# Shaping a minibinder for an ABM domain protein

A glutamine on one of the target's helices offers its amide, both a hydrogen-bond donor and an acceptor, to the backbone of a binder loop. The target is an ABM domain-containing protein from Glomerellales, and the binder has 77 residues.

Target sequence: MGTDQIDLVAIITPKKGQTERFLSLFAACAAHAEKSEPGTLRYRIHRGKRDETSGAEELVVCETYENAAALQTHLAGAHVKAMVGEIEAGTLTENVKVIHVTPGAGYERARF

Starting binder: SILEKRRAGNMNIRENIPMVAISIIVTELMKHGISASDPREDLVPIIRSAVKEAGLTLILDADKYMDDIIEELAESQ

Backbone model:
């Protein structure tokens, strides 16, 4: 039951001027996870290139949890609750989409 | 329903969290061969157990989302 890894992708559209604050809040979550959440196997954020038309910058988060219980532990953390609270307040982001993903196709090559 | 909001692109962060948990549970149910065509009276205890065994009870109230879980399972089969 709790043996399968959970992979999530989140797509974040920060409000204008809020990208660096989002990255700062995310970094606090990541630091706590790295130190204290051994079941959070991957927790990375990537900056998308700015959309020339809208000026919007999207952020892409890649998360991997050892199992669903590890995800629940992560979501219960104080730093995550703080970031989610700002998202819910509508001051930090224009949009957030979280996608539960499973393997489709493709490969990953070891880097040398 | 939360599924109707997903179809319309109207989910906020409070809805994204349980929807991810529903997707996780439905994935587990499918791996164990559980069919949405089974009688609801048989599915309910199976789904309650799946949520508990997955360790998701703090972010997914199985009884509150029971119909959504069954509907998502049906749409995934």
């Amino acid at each position: 039951m709790g043996t399968d890894q959970i992979d999530l992708v989140a797509i974040i559209t920060p409000k204008k001027g809020q990208t660096e604050r989002f990255l700062s809040l995310f970094a606090a979550c990541a630091a706590h996870a790295e130190k204290s959440e051994p079941g959070t196997l991957r927790y990375r954020i990537h900056r998308g290139k700015r959309d020339e038309t809208s000026g919007a910058e999207e952020l892409v988060v890649c998360e991997t949890y050892e199992n669903a219980a590890a995800l629940q532990t992560h979501l219960a953390g104080a730093h995550v609750k703080a970031m989610v609270g700002e998202i819910e307040a509508g001051t930090l982001t224009e949009n957030v989409k979280v996608i539960h993903v499973t393997p489709g196709a493709g490969y990953e090559r070891a880097r040398f | 329903s939360i599924l109707e909001k997903r179809r319309a692109g109207n989910m906020n962060i409070r809805e994204n969290i349980p929807m991810v948990a529903i997707s996780i549970i439905v994935t587990e149910l499918m791996k164990h061969g559980i069919s949405a065509s089974d009688p609801r009276e048989d599915l309910v205890p199976i789904i309650r157990s799946a949520v508990k065994e997955a360790g998701l009870t703090l972010i997914l109230d199985a009884d509150k989302y029971m119909d959504d879980i069954i509907e998502e399972l049906a749409e995934s089969q």

The binder's loop meets that glutamine, target Gln72, while its second helix lies across the target's strands and reaches a helix bearing Glu88. All structures and outcomes here come from modelling, and none has been checked by experiment. Each mutant is made from the parent, the leading design at that point, and every swap is in the binder.

## 1. Ile17→Arg

True or false: Ile17→Arg barely changes predicted binding. False; it deteriorates sharply.

In the second helix, Ile17 grazes target Leu75. Arginine finds no lasting partner, and the binder docks differently. A long, charged side chain probably suits this nonpolar spot poorly.

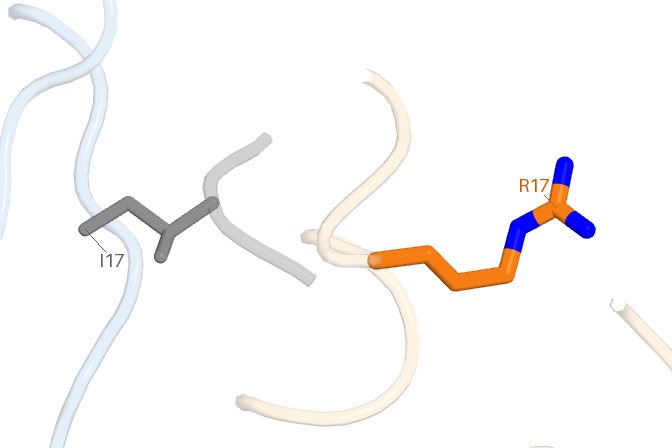
Ile17→Arg, with the old binder overlaid on the new pose, the old side chain gray and the new orange; target residues, blue elsewhere, are too distant to draw. Each close-up shows one of several predicted models, with close polar atoms joined by dashes; the discussion ignores those that don't recur across predictions.

## 2. Glu28→Asp and Leu58→Tyr

What affinity change is expected from Glu28→Asp with Leu58→Tyr? A large decrease.

In the second helix, Glu28 sits near the like charge of target Asp4, whereas Asp28 only brushes Thr3. In the loop, Tyr58 keeps leucine's contacts with target Gln72 and adds a hydrogen bond to Lys81. These apparently harmless changes do not explain the loss.

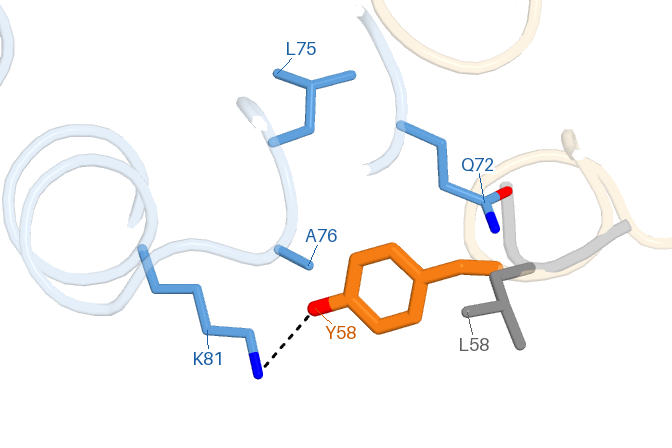
Leu58→Tyr beside target Gln72, Leu75, Ala76 and Lys81.

## 3. Ile24→Ser and Ile59→Asn

Is Ile24→Ser with Ile59→Asn worth making, judging by predicted affinity? No, it is expected to bind far more weakly.

The parent's Ile24 rests against target Ile6 and His100, and its Ile59 against Leu75. The mutant cannot be placed reliably on the target. Both swaps trade nonpolar surface for smaller or more polar groups, and either could be responsible.

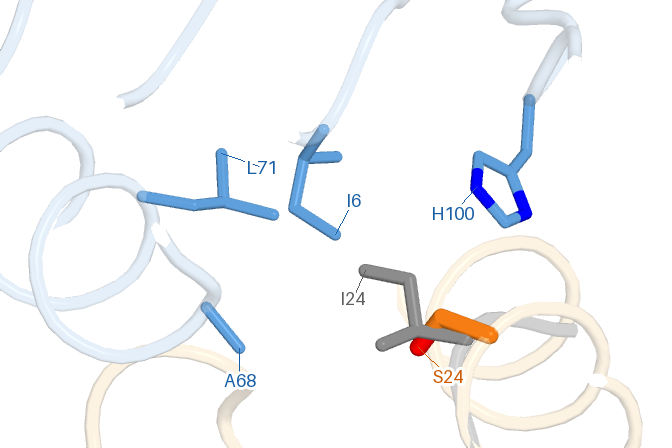
Ile24→Ser, overlaid on the parent's pose, near target Ile6, Ala68, Leu71 and His100.

## 4. Ala54→Val and Leu58→Tyr

Which way does predicted affinity move with Ala54→Val and Leu58→Tyr? Steeply downward.

Ala54, ending the third helix, forms a backbone hydrogen bond with target Ala69, and Leu58 lies against Gln72. No dependable pose emerges with the bulkier pair. Valine may crowd the close backbone approach, though tyrosine could also be at fault.

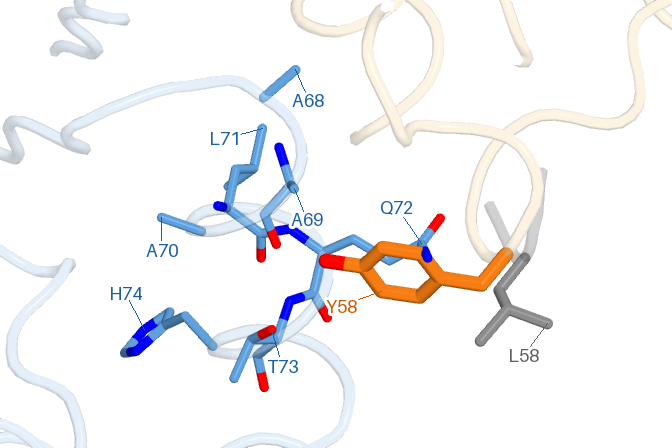
Leu58→Tyr, overlaid on the parent's pose, along target residues Ala68 to His74.

## 5. Asn16→Tyr and Leu58→Thr

Does Asn16→Tyr with Leu58→Thr raise predicted affinity? No, it reduces it.

In the second helix, Asn16 hydrogen-bonds to the backbone of target Val98. Tyrosine spreads over Val96, Lys97 and Val98 but gives up that bond. Thr58 hydrogen-bonds to target Gln72 without leucine's packing, and binder Thr57 loses its backbone bond there. Broader contact seems a poor substitute for these bonds.

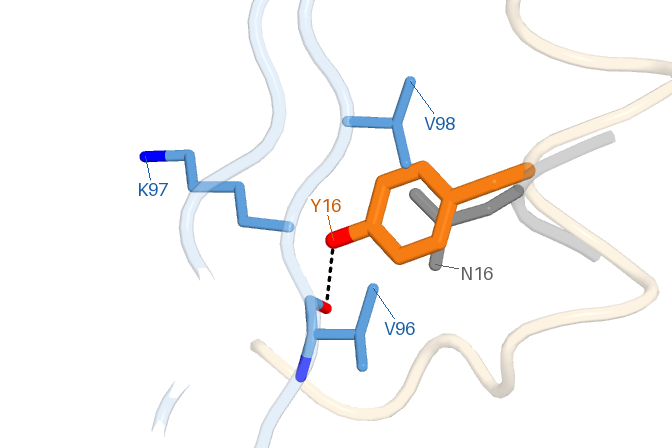
Asn16→Tyr beside target Val96, Lys97 and Val98.

## 6. Leu58→Glu and Ile59→Val

True or false: Leu58→Glu with Ile59→Val leaves predicted binding much the same. False; it improves, and this mutant becomes the parent.

Both loop positions keep their backbone bonds to target Gln72. Glu58 lies against it as leucine did, while the shorter Val59 loses touch with Leu75. Glutamate may suit a partly exposed position, but the contacts neither explain the gain nor separate the swaps.

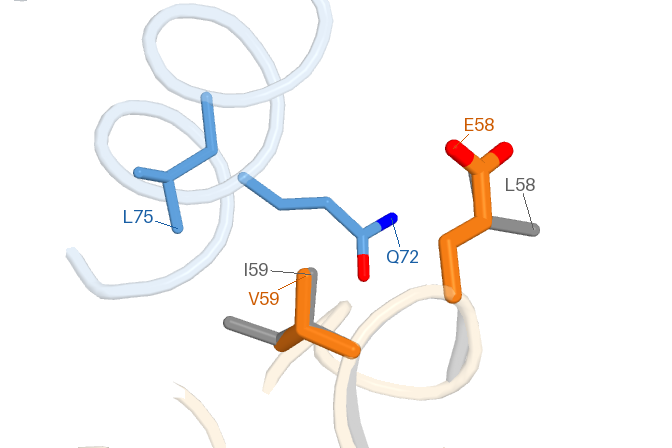
Leu58→Glu and Ile59→Val beside target Gln72 and Leu75.

## 7. Glu28→Arg and Glu58→Phe

What is Glu28→Arg with Glu58→Phe expected to do to affinity? A decrease is predicted.

Arg28 replaces a likely repulsion from target Asp4 with a salt bridge, but binder Lys31 loses its own bridge to Asp4. Phe58 touches target Ala68, Leu71 and Gln72, yet the backbone bonds from binder positions 54, 55 and 58 disappear. The new contacts appear to displace more useful ones.

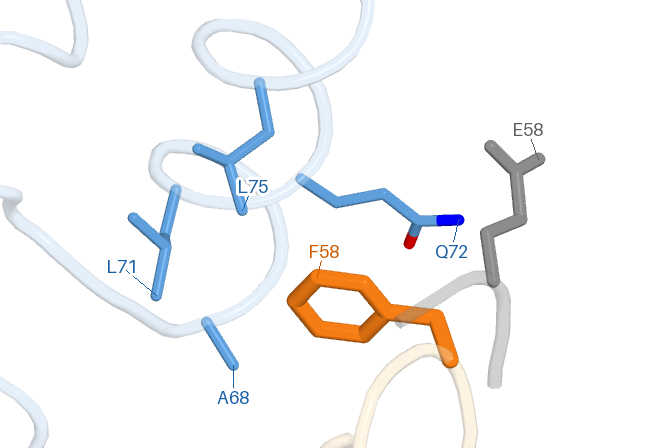
Glu58→Phe among target Ala68, Leu71, Gln72 and Leu75.

## 8. Ile13→Lys and Glu58→His

Would Ile13→Lys with Glu58→His be worth synthesizing? No, much weaker binding is expected.

Ile13, in the second helix, nestles against target Val84, Ile87 and Glu88, while Glu58 holds Gln72. The mutant's placement is uncertain. Lysine may bring charge into a largely nonpolar patch, although histidine's share is unknown.

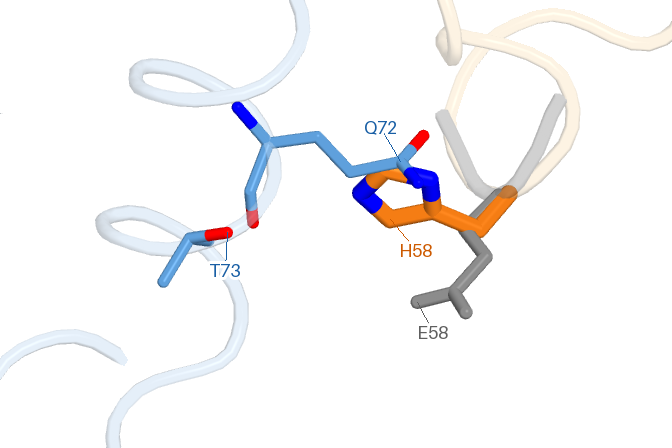
Glu58→His, overlaid on the parent's pose, near target Gln72 and Thr73.

## 9. Glu53→Met and Glu58→Asp

Where do Glu53→Met and Glu58→Asp take predicted affinity? Far downward.

Glu53, in the third helix, touches target Met1, while methionine makes no persistent contact. Binder Glu28 also leaves target Thr3. Asp58 keeps glutamate's contacts with Gln72 and adds a hydrogen bond. Looser contact with the target's N-terminus may contribute, but hardly explains so large a drop.

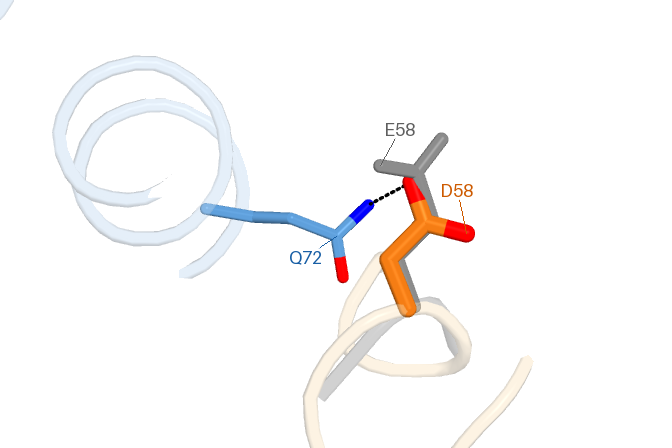
Glu58→Asp beside target Gln72.

## 10. Val20→Phe and Glu53→Lys

Is Val20→Phe with Glu53→Lys expected to be a gain-of-affinity pair? No, predicted affinity falls greatly.

From the second helix, Val20 fits against target Leu8 and Val98, and Glu53 meets Met1. The model finds no trustworthy arrangement for the mutant. A phenyl ring may be too large against the strands, but the charge reversal at 53 could also matter.

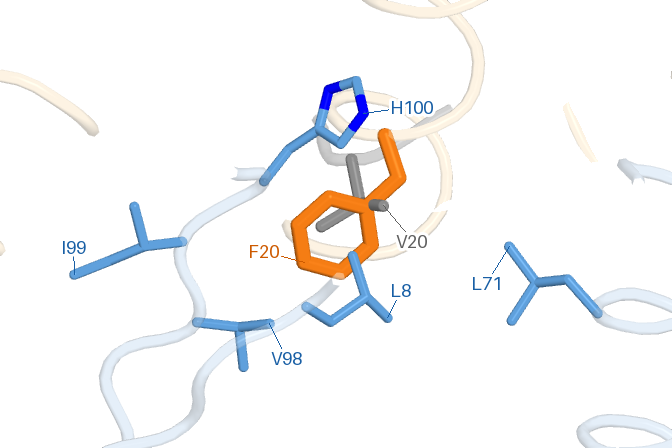
Val20→Phe among target Leu8, Leu71, Val98, Ile99 and His100.

## 11. Ile13→Val and Arg14→His

True or false: Ile13→Val with Arg14→His has little effect on predicted binding. False; it worsens greatly.

Val13 keeps target Ile87 and Glu88 but exchanges Val84 for Val96. His14, shorter than arginine and mostly uncharged, still touches Glu88 without the salt bridge. Binder Gly55, Thr57 and Glu58 lose their backbone bonds to Gln72, suggesting that changes on this helix unsettle the loop.

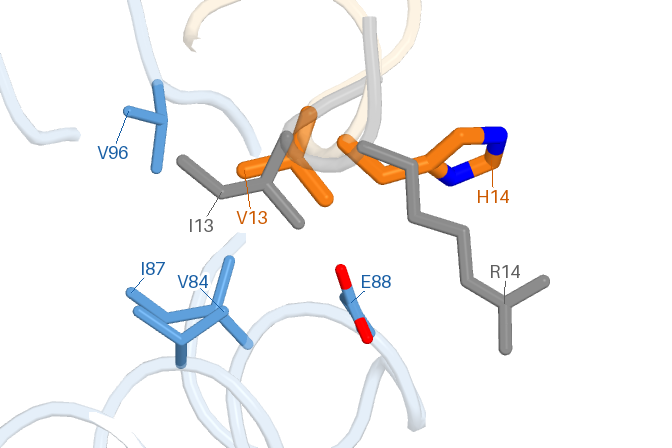
Ile13→Val and Arg14→His beside target Val84, Ile87, Glu88 and Val96.

## 12. Ser23→Arg and Val59→Leu

How is affinity expected to respond to Ser23→Arg with Val59→Leu? With a large decrease.

In the second helix, Ser23 hydrogen-bonds to target His100, which arginine merely leans against. Leu59 reaches target Leu71 and Leu75 but loses valine's backbone bond to Gln72. The backbone bonds of binder Ala54 and Gly55 go too, so the larger side chains may shift the fit.

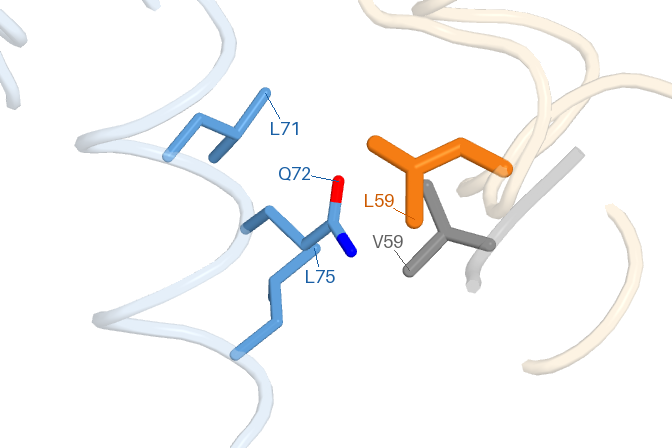
Val59→Leu beside target Leu71, Gln72 and Leu75.

## 13. Lys31→Phe

Is Lys31→Phe worth making if the goal is higher predicted affinity? No, it is predicted to bind far worse.

Lys31, in the second helix, forms a salt bridge with target Asp4. Phenylalanine cannot, and the complex has no convincing pose. This lone swap suggests that positive charge matters here, perhaps partly by offsetting nearby binder Glu28.

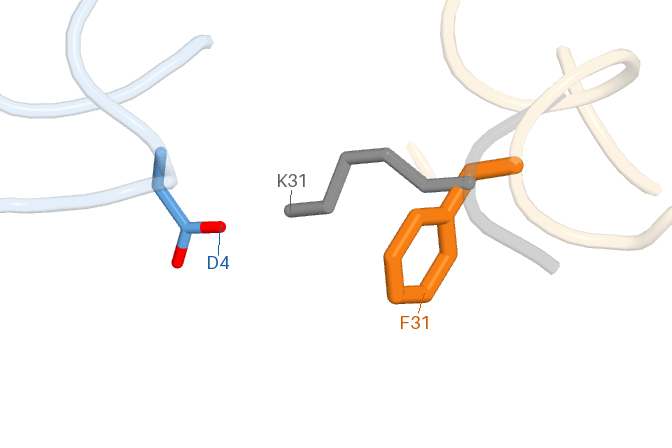
Lys31→Phe near target Asp4.

## 14. Arg14→Lys and Asn16→Gln

In which direction do Arg14→Lys and Asn16→Gln move predicted affinity? Upward, and both swaps pass into the new parent.

Lys14 preserves arginine's salt bridge to target Glu88. Gln16, one carbon longer than asparagine, bonds to the backbone of target Val96 as well as Val98. That reach is a plausible cause, though neither swap is tested alone.

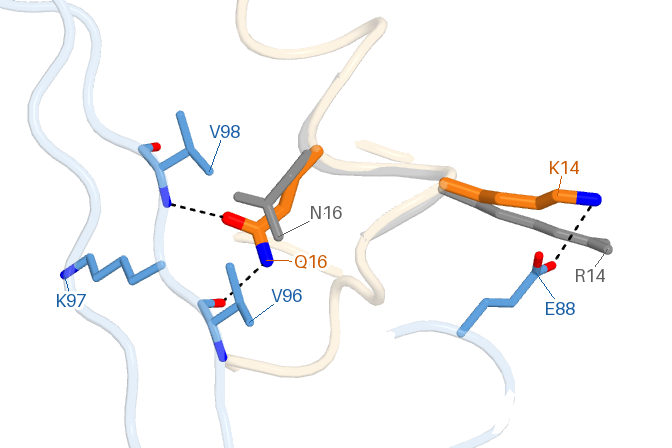
Arg14→Lys and Asn16→Gln beside target Glu88, Val96, Lys97 and Val98.

## 15. Pro18→Ile

Is Pro18→Ile expected to be a gain-of-affinity swap? Yes, predicted affinity improves, and the swap is carried forward.

Neither side chain keeps contact with the target. However, binder Ile17 now settles against target Leu75, Val20 moves from Val98 to His100, and Val59 presses against Gln72. Proline lacks the backbone NH that a helix uses, so replacing it may let the second helix seat better.

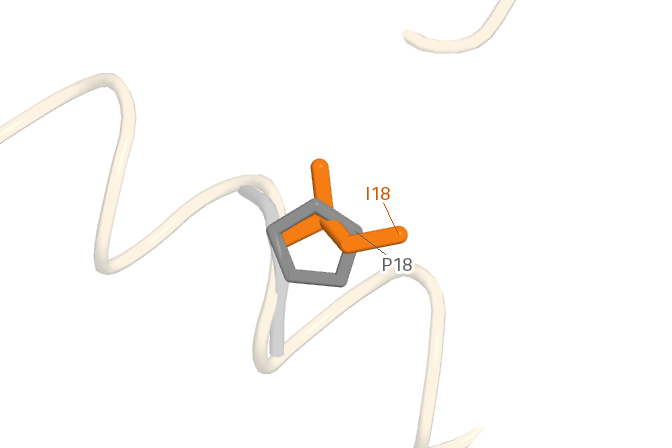
Pro18→Ile, with no target residue near enough to draw.

## 16. Leu56→Val

True or false: Leu56→Val changes predicted binding very little. True, so the parent stays.

Both side chains reach from the loop to target Ala68, which binder Ile24 now also touches. Either nonpolar residue seems adequate here.

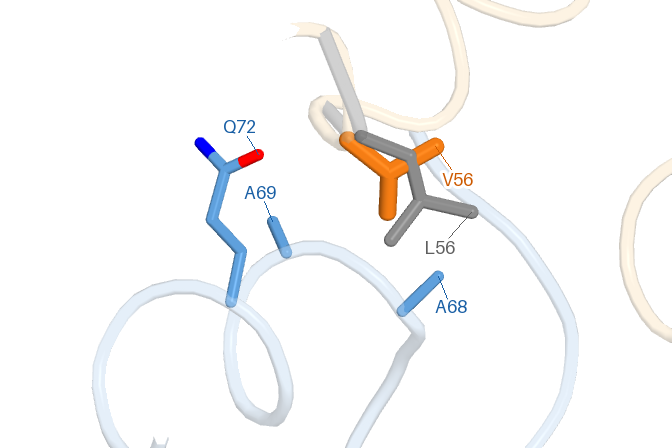
Leu56→Val beside target Ala68, Ala69 and Gln72.

## What the predictions favor

The best design is mutant 15, carrying Arg14→Lys, Asn16→Gln, Pro18→Ile, Leu58→Glu and Ile59→Val. Its modelled interface is confident, and it is predicted to bind far better than the start.

Final binder: SILEKRRAGNMNIKEQIIMVAISIIVTELMKHGISASDPREDLVPIIRSAVKEAGLTEVLDADKYMDDIIEELAESQ

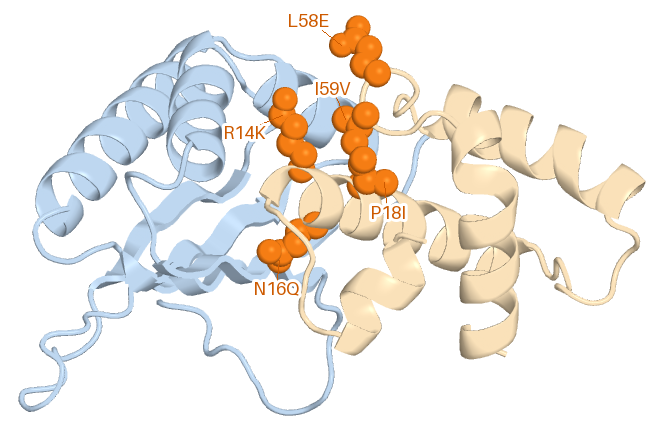
The final complex, with the target pale blue, the binder pale orange and side chains that differ from the start as orange spheres.

The predictions favor a loop whose backbone bonds to target Gln72 through binder positions 55, 57, 58 and 59, with Ala54 bonding to target Ala69. The preferred loop has leucine or valine at 56 and glutamate at 58 paired with valine at 59.

Along the second helix, they favor aliphatic side chains: Ile13 against target Val84 and Ile87, Ile17 against Leu75, Val20 against Leu8, and Ile24 against Ile6 and His100. Binder Ser23 bonds to target His100, and Gln16 to the backbone of Val96 and Val98. Lysines at 14 and 31 answer target Glu88 and Asp4, and isoleucine is preferred to proline at 18.

Many of these preferences rest on paired swaps and remain tentative. The predictions argue against charge at 13 or 17, rings at 20 or 58, removing either salt bridge, and extra packing that costs the loop its backbone bonds.